# Fitting an antibody to a DUF6948 domain

How do you grip a surface where charges sit right beside greasy side chains? Burying a charge costs it its water, so a binder must offer polar partners while still packing closely. That was the problem posed by this site on a bacterial DUF6948 domain-containing protein. Every structure and every effect on binding here was a computational prediction, not an experimental measurement.

Our target: MTTQQQENQQGRPVLVTTAHRGVFFGYANATDGETITLTRARLCVYWSPKLRGFMGLAAHGPDADCRIGPAADITLRAITSVVEVAAEAVARFEAAPWR

Our starting antibody Fv: VH: EVQLVESGGGLVQPGGSLRLSCAASGFTFSSYTMNWVRQAPGKGLEWVGEIYNNGRGSTTHYAESVKGRFTISRDDSKNSLYLQMNSLKTEDTAVYYCARDDYEDDLFFYRYVPDGPWGQGTTVTVSS VL: DIVMTQTPLSLSVTPGQPASISCKSSQSLLLGLSDPYLNWVLQKPGQSPQRLIYEASNRYSGVPDRFSGSGSGTDFTLKISRVEAEDVGVYYCMQDLDKTTFGQGTKLEIK

Folding the sequences together gives this model.
């Protein structure tokens, strides 16, 4: 299934930052609003400093030194950025155990 | 000025224990990964282990040569890094340095801060 | 663990001449980022180690521009365009991608 087909079926994989310094991985159908609704969203509690910030987390995805929370659907307000997540990173988020 | 000052070294018998300290000043200690590195007499540098900042769970990693015997900890309220060394062996004889990571980690972004010297080191001698 | 291999292990250089030190890693030092997790460190006689180069090619503050680093992936080089007497010491490459490991060191001497 292509990236475009996957986005059309379940939304686009994104990493979303908030004004209160929240970082969420999830799937969105719309990314151009003042709020964003994510399905199967997971809070990124912390990630390895080796990733050098949340941009590295979006590019590489979580490793064993990262803590990724359980999935839930959420509407986020006060968002500050929506970051595209690389295909390789999506696989790592999907495989990350809940902690 | 960024400073790291190691202390706690000394002479100890094999099987013994020793606790090293590293006092930090001149930077926001809680925002950095900290490392211990050692150098045996006449030998090269050997990484001992690391501890992430508290916002990264204070996760530790160790070299295989010390895993299970050494424990790294930190007290951000005292700007201090510690190395607890148990079951010491003669091959643990070395000068021990603490070193700060080059990246300030505010949990959200990172900033390269290339101004942290290594400490002067503290000598541990393990012999009968 | 990532193994770092330096060559040569010692150099004897006439002042004013160039020097070149090679460092190879057993694995790529890239992590989806453009800059390698490769550093160079100098330990002068009787002193604590000091930092020279970060991210393979960037000089630390106060490091003279005669020092330059290059390379990517697994192969890295430190060059000194004109060696001076104060450059004497042992040079280590160091990776900080997965834990931290040092090369064996390259001892630079003036002849």
């Amino acid at each position: 299934m292509t990236t475009q087909q996957q986005e059309n079926q379940q939304g686009r994989p994104v990493l979303v930052t908030t004004a209160h310094r929240g970082v969420f991985f999830g799937y969105a159908n719309a990314t151009d609003g003042e709020t964003i609704t994510l399905t199967r969203a997971r809070l990124c509690v912390y990630w390895s400093p080796k990733l050098r910030g949340f941009m590295g987390l979006a590019a590489h995805g979580p490793d064993a030194d990262c803590r990724i929370g359980p999935a839930a659907d959420i509407t986020l307000r006060a968002i500050t950025s929506v970051v595209e997540v690389a295909a390789e990173a999506v696989a790592r988020f999907e495989a990350a155990p809940w902690r | 000025e960024v400073q790291l000052v190691e202390s706690g070294g000394g002479l100890v018998q094999p099987g013994g224990s020793l606790r090293l300290s590293c006092a930090a000043s001149g930077f926001t200690f809680s925002s950095y990964t900290m490392n211990w590195v050692r150098q045996a007499p006449g030998k090269g540098l050997e990484w001992v282990g690391e501890i992430y900042n508290n916002g990264r769970g204070s996760t530790t990693h160790y070299a295989e040569s010390v895993k299970g015997r050494f424990t790294i900890s930190r007290d951000d309220s005292k700007n201090s890094l510690y190395l607890q060394m148990n079951s010491l062996k003669t091959e643990d004889t070395a000068v021990y340095y603490c070193a700060r990571d080059d990246y300030e980690d505010d949990l959200f972004f990172y900033r390269y801060v290339p101004d942290g010297p290594w400490g002067q080191g503290t000598t541990v001698t393990v012999s009968s | 663990d990532i193994v770092m291999t330096q060559t040569p292990l010692s150099l004897s250089v006439t002042p004013g001449q160039p020097a070149s030190i090679s460092c190879k890693s057993s694995q790529s030092l890239l992590l989806g980022l453009s800059d390698p997790y490769l550093n160079w460190v100098l330990q002068k006689p009787g002193q604590s180690p000091q930092r020279l180069i970060y991210e393979a090619s960037n000089r630390y503050s106060g490091v003279p521009d005669r020092f330059s680093g290059s390379g990517s992936g697994t192969d890295f080089t430190l060059k000194i365009s004109r060696v001076e007497a104060e450059d004497v010491g042992v040079y280590y490459c160091m990776q900080d991608l997965d834990k931290t490991t040092f090369g064996q060191g390259t001892k630079l001497e003036i002849k």

Numbering runs sequentially along each chain. Antibody residues carry VH or VL, and all others belong to the target. Each mutant was compared with its parent, the design with the best computed binding up to that point.

At the start, VH E50, VH D106 and VL E55 formed salt bridges with K50, R21 and R52, respectively. CDR-H2 lay against W47, P49 and D65, while CDR-H3 reached the strand residues T17 and V23.

## The aromatic contacts and their neighbors

We began with VH Y52R plus VL Y37Q, which the calculation strongly disfavored. VH Y52 had packed against P49 and D65 and hydrogen-bonded to the latter. VL Y37, in CDR-L1, had bonded to the K50 backbone and rested on K50 and R52. The mutant could not be placed reliably, so its contacts remained unknown.

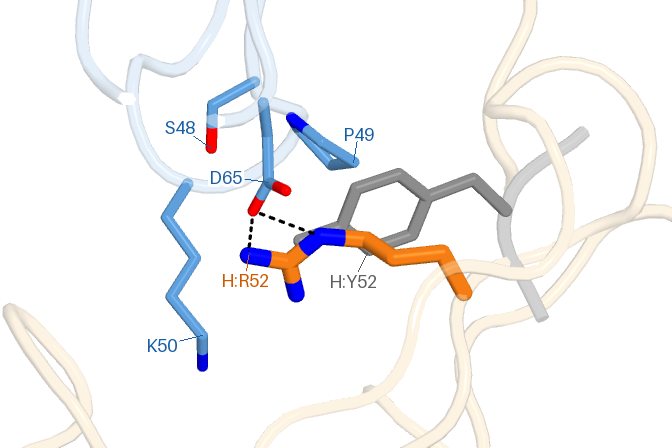
VH Y52R near S48, P49, K50 and D65, with the old side chain gray, the new one orange and target residues blue. The close-ups each come from a single predicted structure, whose polar contacts are dashed; the description keeps to bonds found in a majority of the models.

VH F108W, in CDR-H3, left predicted binding essentially unchanged. Tryptophan covered T17, R21, V23 and F54 as phenylalanine had, and added G22. The patch apparently accepted a larger ring without rewarding it, and phenylalanine stayed.

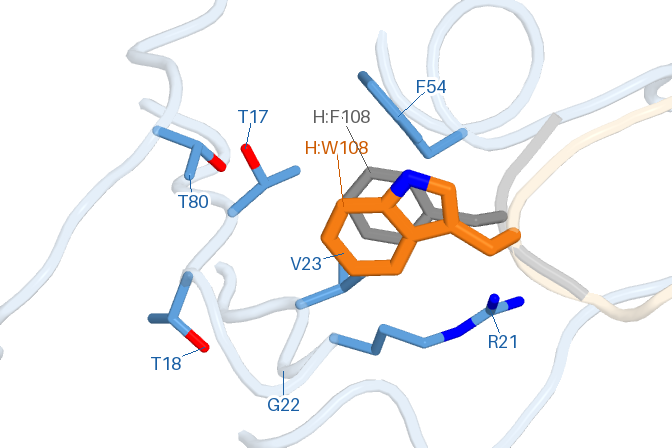
VH F108W among T17, R21, G22, V23 and F54.

VH R56H, in CDR-H2, outperformed the parent in silico and was carried forward. Histidine kept the hydrogen bond to the W47 backbone and the contact with P49, but gave up packing against W47. Elsewhere, VH L107 gained contact with Y46. Perhaps a compact ring made the same bond at less cost than a long, flexible arginine.

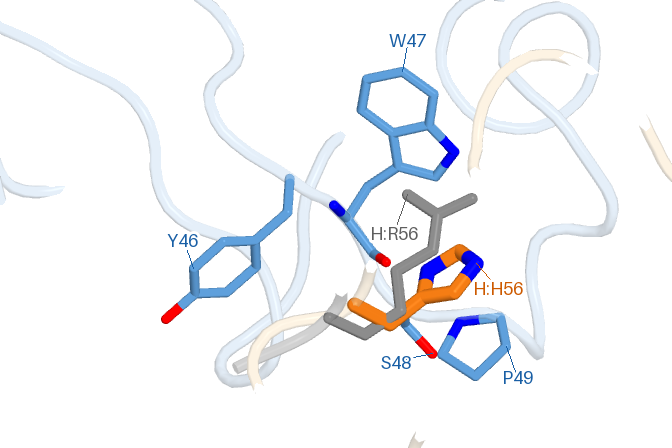
VH R56H beside Y46, W47, S48 and P49.

## CDR-H3 and the loop around W47

VH Y103G with VH L107N sharply reduced predicted binding. The tyrosine had packed and hydrogen-bonded with R52, whereas glycine made no lasting contact. Asparagine traded leucine's hold on Y46 and W47 for a brush with R21 and F54. Neighboring contacts shifted too, with VH Y110 leaving R52. Uncovering that arginine plausibly hurt, but neither substitution was tested alone.

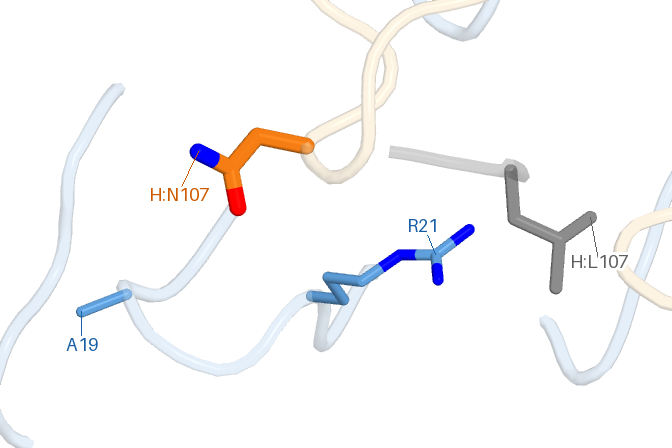
VH L107N near A19 and R21, with the parent laid onto the new pose.

The mutant combining VH L107P and VL L31P underperformed in silico. At VH 107, proline kept W47 but lost Y46. In CDR-L1, the other proline only grazed H60, where leucine had covered the helical residues L51 and H60. The VH D106 backbone also lost its bond to R21. Reduced packing or stiffer loops could have been responsible.

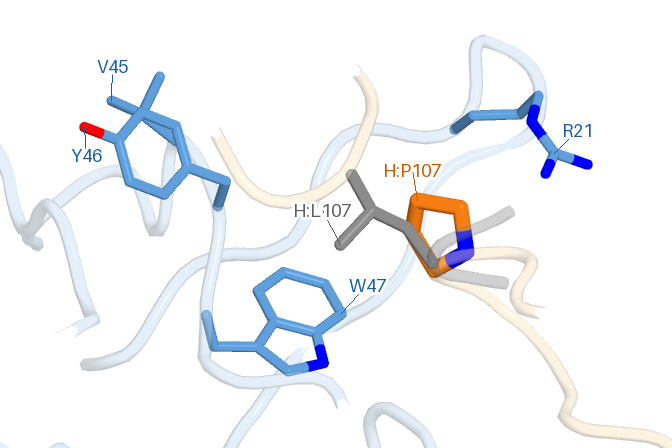
VH L107P beside R21, V45, Y46 and W47.

VH H56Y together with VH L107F was heavily disfavored by the calculation. Tyrosine spread over W47, S48 and P49 but lacked histidine's bond to the W47 backbone. Phenylalanine merely skimmed R21, V45 and W47, replacing leucine's packing against Y46 and W47. The bigger rings seemed to fit this loop poorly.

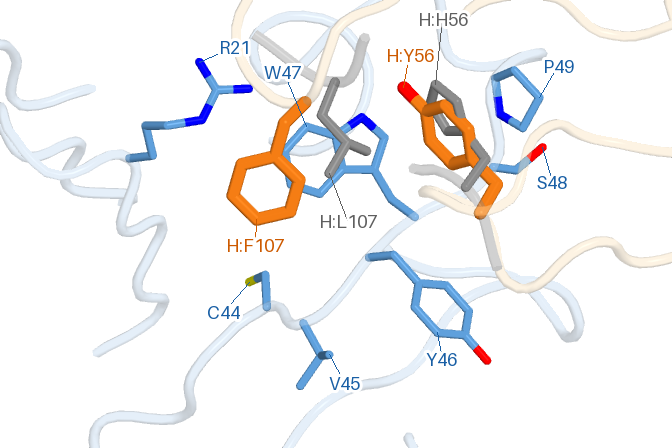
VH L107F and VH H56Y around R21 and the stretch from C44 to P49.

## The polar contacts at D65 and R21

With VH T59E and VH D106Q, predicted binding was reduced. Threonine, in CDR-H2, had scarcely reached D65. Glutamate gained a hydrogen bond to Y46 and a salt bridge with R99, but brought its negative charge close to D65. Meanwhile, VH 106 lost its backbone bond to R21. That loss and the repulsion may have outweighed the gains.

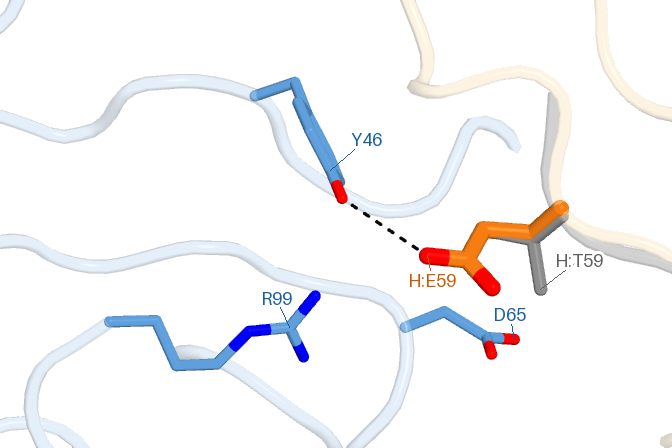
VH T59E among Y46, D65 and R99.

VH Y52S, on its own, underperformed by a wide margin in silico. Serine still touched P49 but neither packed nor bonded with D65. Both side chains carry a hydroxyl, so the ring's bulk and reach probably made the difference.

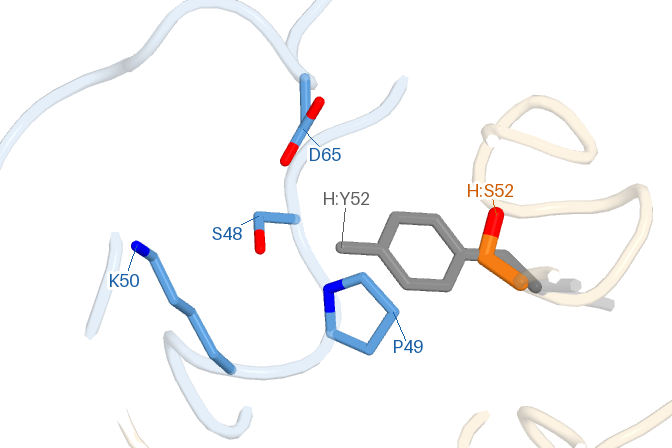
VH Y52S near S48, P49, K50 and D65.

## CDR-H3 along W47, R52 and F54

VH L107G plus VH F109D improved predicted binding, and this mutant became the parent. Glycine gave up leucine's packing, keeping only a faint touch on W47. Aspartate settled against F54, where phenylalanine had found no steady partner. VH F108 gained a backbone-to-backbone hydrogen bond with F54, while the VH D106 backbone released R21. A more flexible, more polar loop may have reseated itself, though we cannot credit either substitution separately.

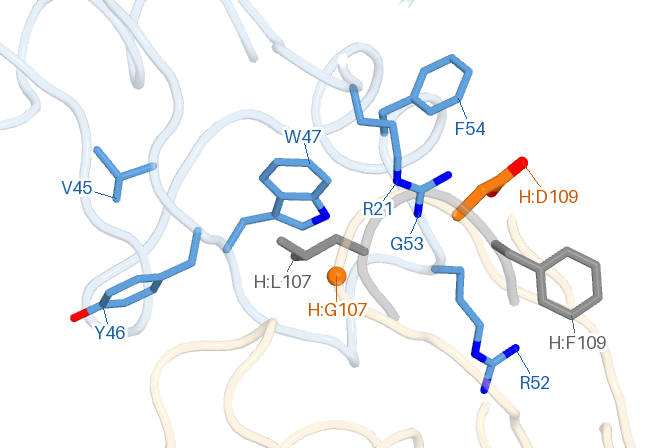
VH L107G and VH F109D near R21, Y46, W47, R52 and F54.

For VH G107Y with VL K99Q, predicted binding was greatly reduced. Tyrosine lay against W47 and bonded to the C44 backbone, while the CDR-L3 glutamine lost lysine's slight contact with K50. The VH D106 backbone regained R21, but F54 lost its bond to VH F108 and its contact with VH D109. The F54 arrangement may have been worth more than what replaced it.

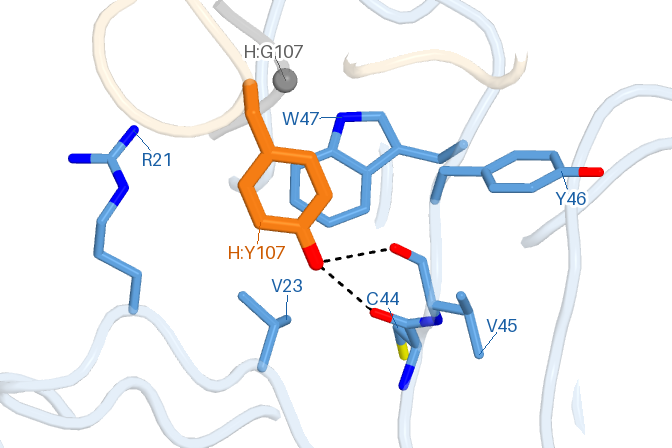
VH G107Y beside R21, V23, C44 and W47.

Pairing VH Y110Q with VL L31E was strongly disfavored by the calculation. Glutamine stayed against R52, as tyrosine had, and added a bond to the P49 backbone. Glutamate hydrogen-bonded to H60 but lost L51, and VH D109 came away from F54. New polar bonds apparently could not repay the lost packing.

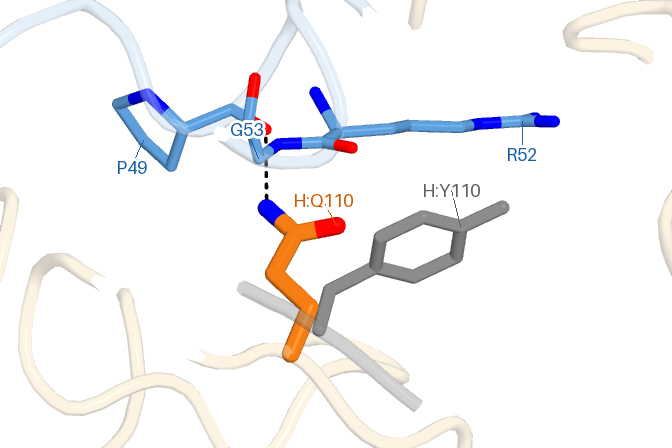
VH Y110Q near P49, R52 and G53.

## CDR-H2 along Y46 to P49

VH H56M combined with VH Y110D markedly underperformed in silico. Methionine contacted Y46, W47 and P49 without bonding to the W47 backbone, and VH Y52 picked up a bond to S48. Aspartate remained against R52, but no salt bridge appeared. Losing histidine's bond, tyrosine's broad face, or both could explain the result.

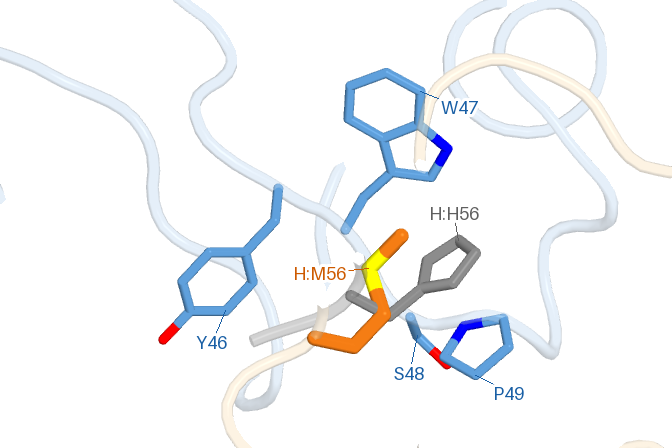
VH H56M beside Y46, W47, S48 and P49.

VH G57L and VH T59Y together reduced predicted binding steeply. Both positions had been at the fringe of the interface. Now leucine pressed against Y46 and D65, and both the new tyrosine and VH D105 met P49. However, VH Y52 lost D65 and VH H56 lost its bond to W47, suggesting that added bulk displaced more valuable contacts.

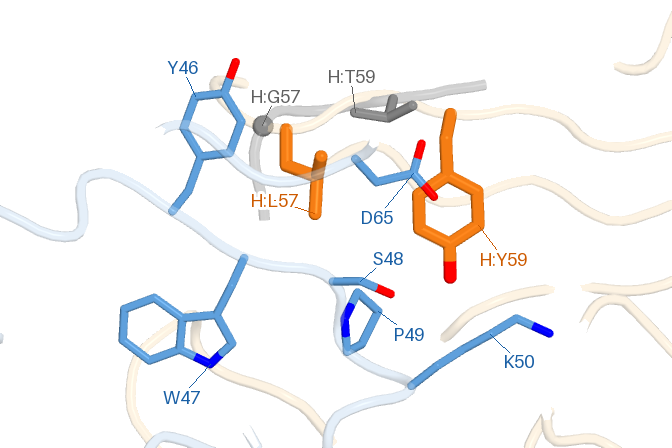
VH G57L and VH T59Y around Y46, W47, P49 and D65.

The single substitution VH H56V was disfavored by the calculation. Valine touched Y46 instead of P49, and its side chain could not bond to the W47 backbone. New contacts from VH Y52 to S48 and K50 evidently did not compensate.

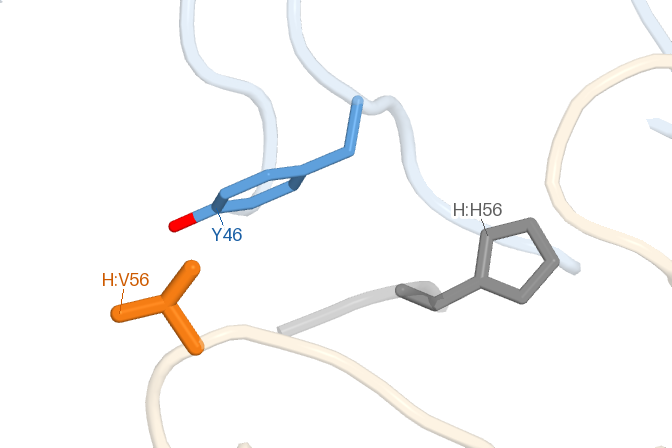
VH H56V beside Y46, with the parent laid onto the new pose.

VH G57K underperformed the parent in silico. Lysine lay against Y46, which glycine had only brushed, so the contacts did not explain the loss. Possibly the loop relied on glycine's backbone freedom.

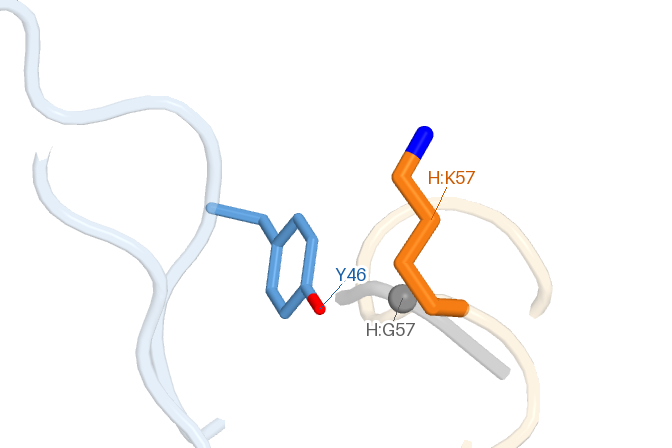
VH G57K next to Y46.

## The interface as a whole

The best design carried VH R56H, VH L107G and VH F109D. It far outperformed the start in silico, with a confidently predicted interface.

Its sequence: VH: EVQLVESGGGLVQPGGSLRLSCAASGFTFSSYTMNWVRQAPGKGLEWVGEIYNNGHGSTTHYAESVKGRFTISRDDSKNSLYLQMNSLKTEDTAVYYCARDDYEDDGFDYRYVPDGPWGQGTTVTVSS VL: DIVMTQTPLSLSVTPGQPASISCKSSQSLLLGLSDPYLNWVLQKPGQSPQRLIYEASNRYSGVPDRFSGSGSGTDFTLKISRVEAEDVGVYYCMQDLDKTTFGQGTKLEIK

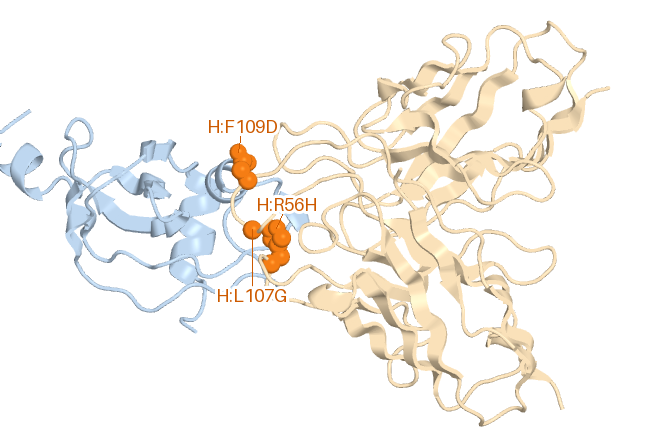
The final complex, with the target pale blue, the antibody pale orange and side chains that differ from the start as orange spheres.

So what did this target want? In CDR-H2, the predictions favored tyrosine at VH 52 to span P49 and D65, a compact hydrogen-bonding histidine at VH 56 for the W47 backbone, and glycine at VH 57. In CDR-H3, they favored an aromatic ring at VH 108 over T17, R21, V23 and F54, flanked by the glycine and aspartate pair.

The favored design also kept tyrosines at VH 103 and VH 110 against R52, and leucine at VL 31 against L51 and H60, though these were only changed alongside other positions. VH D106 paired with R21, and VH H61 bonded to D65. K50 was held by a salt bridge from VH E50 and hydrogen bonds from VL Y37 and the VL D96 backbone.

The predictions argued against crowding CDR-H2, placing an acid beside D65, stripping rings from R52, and sacrificing bonds to the target's backbone for extra side-chain contact.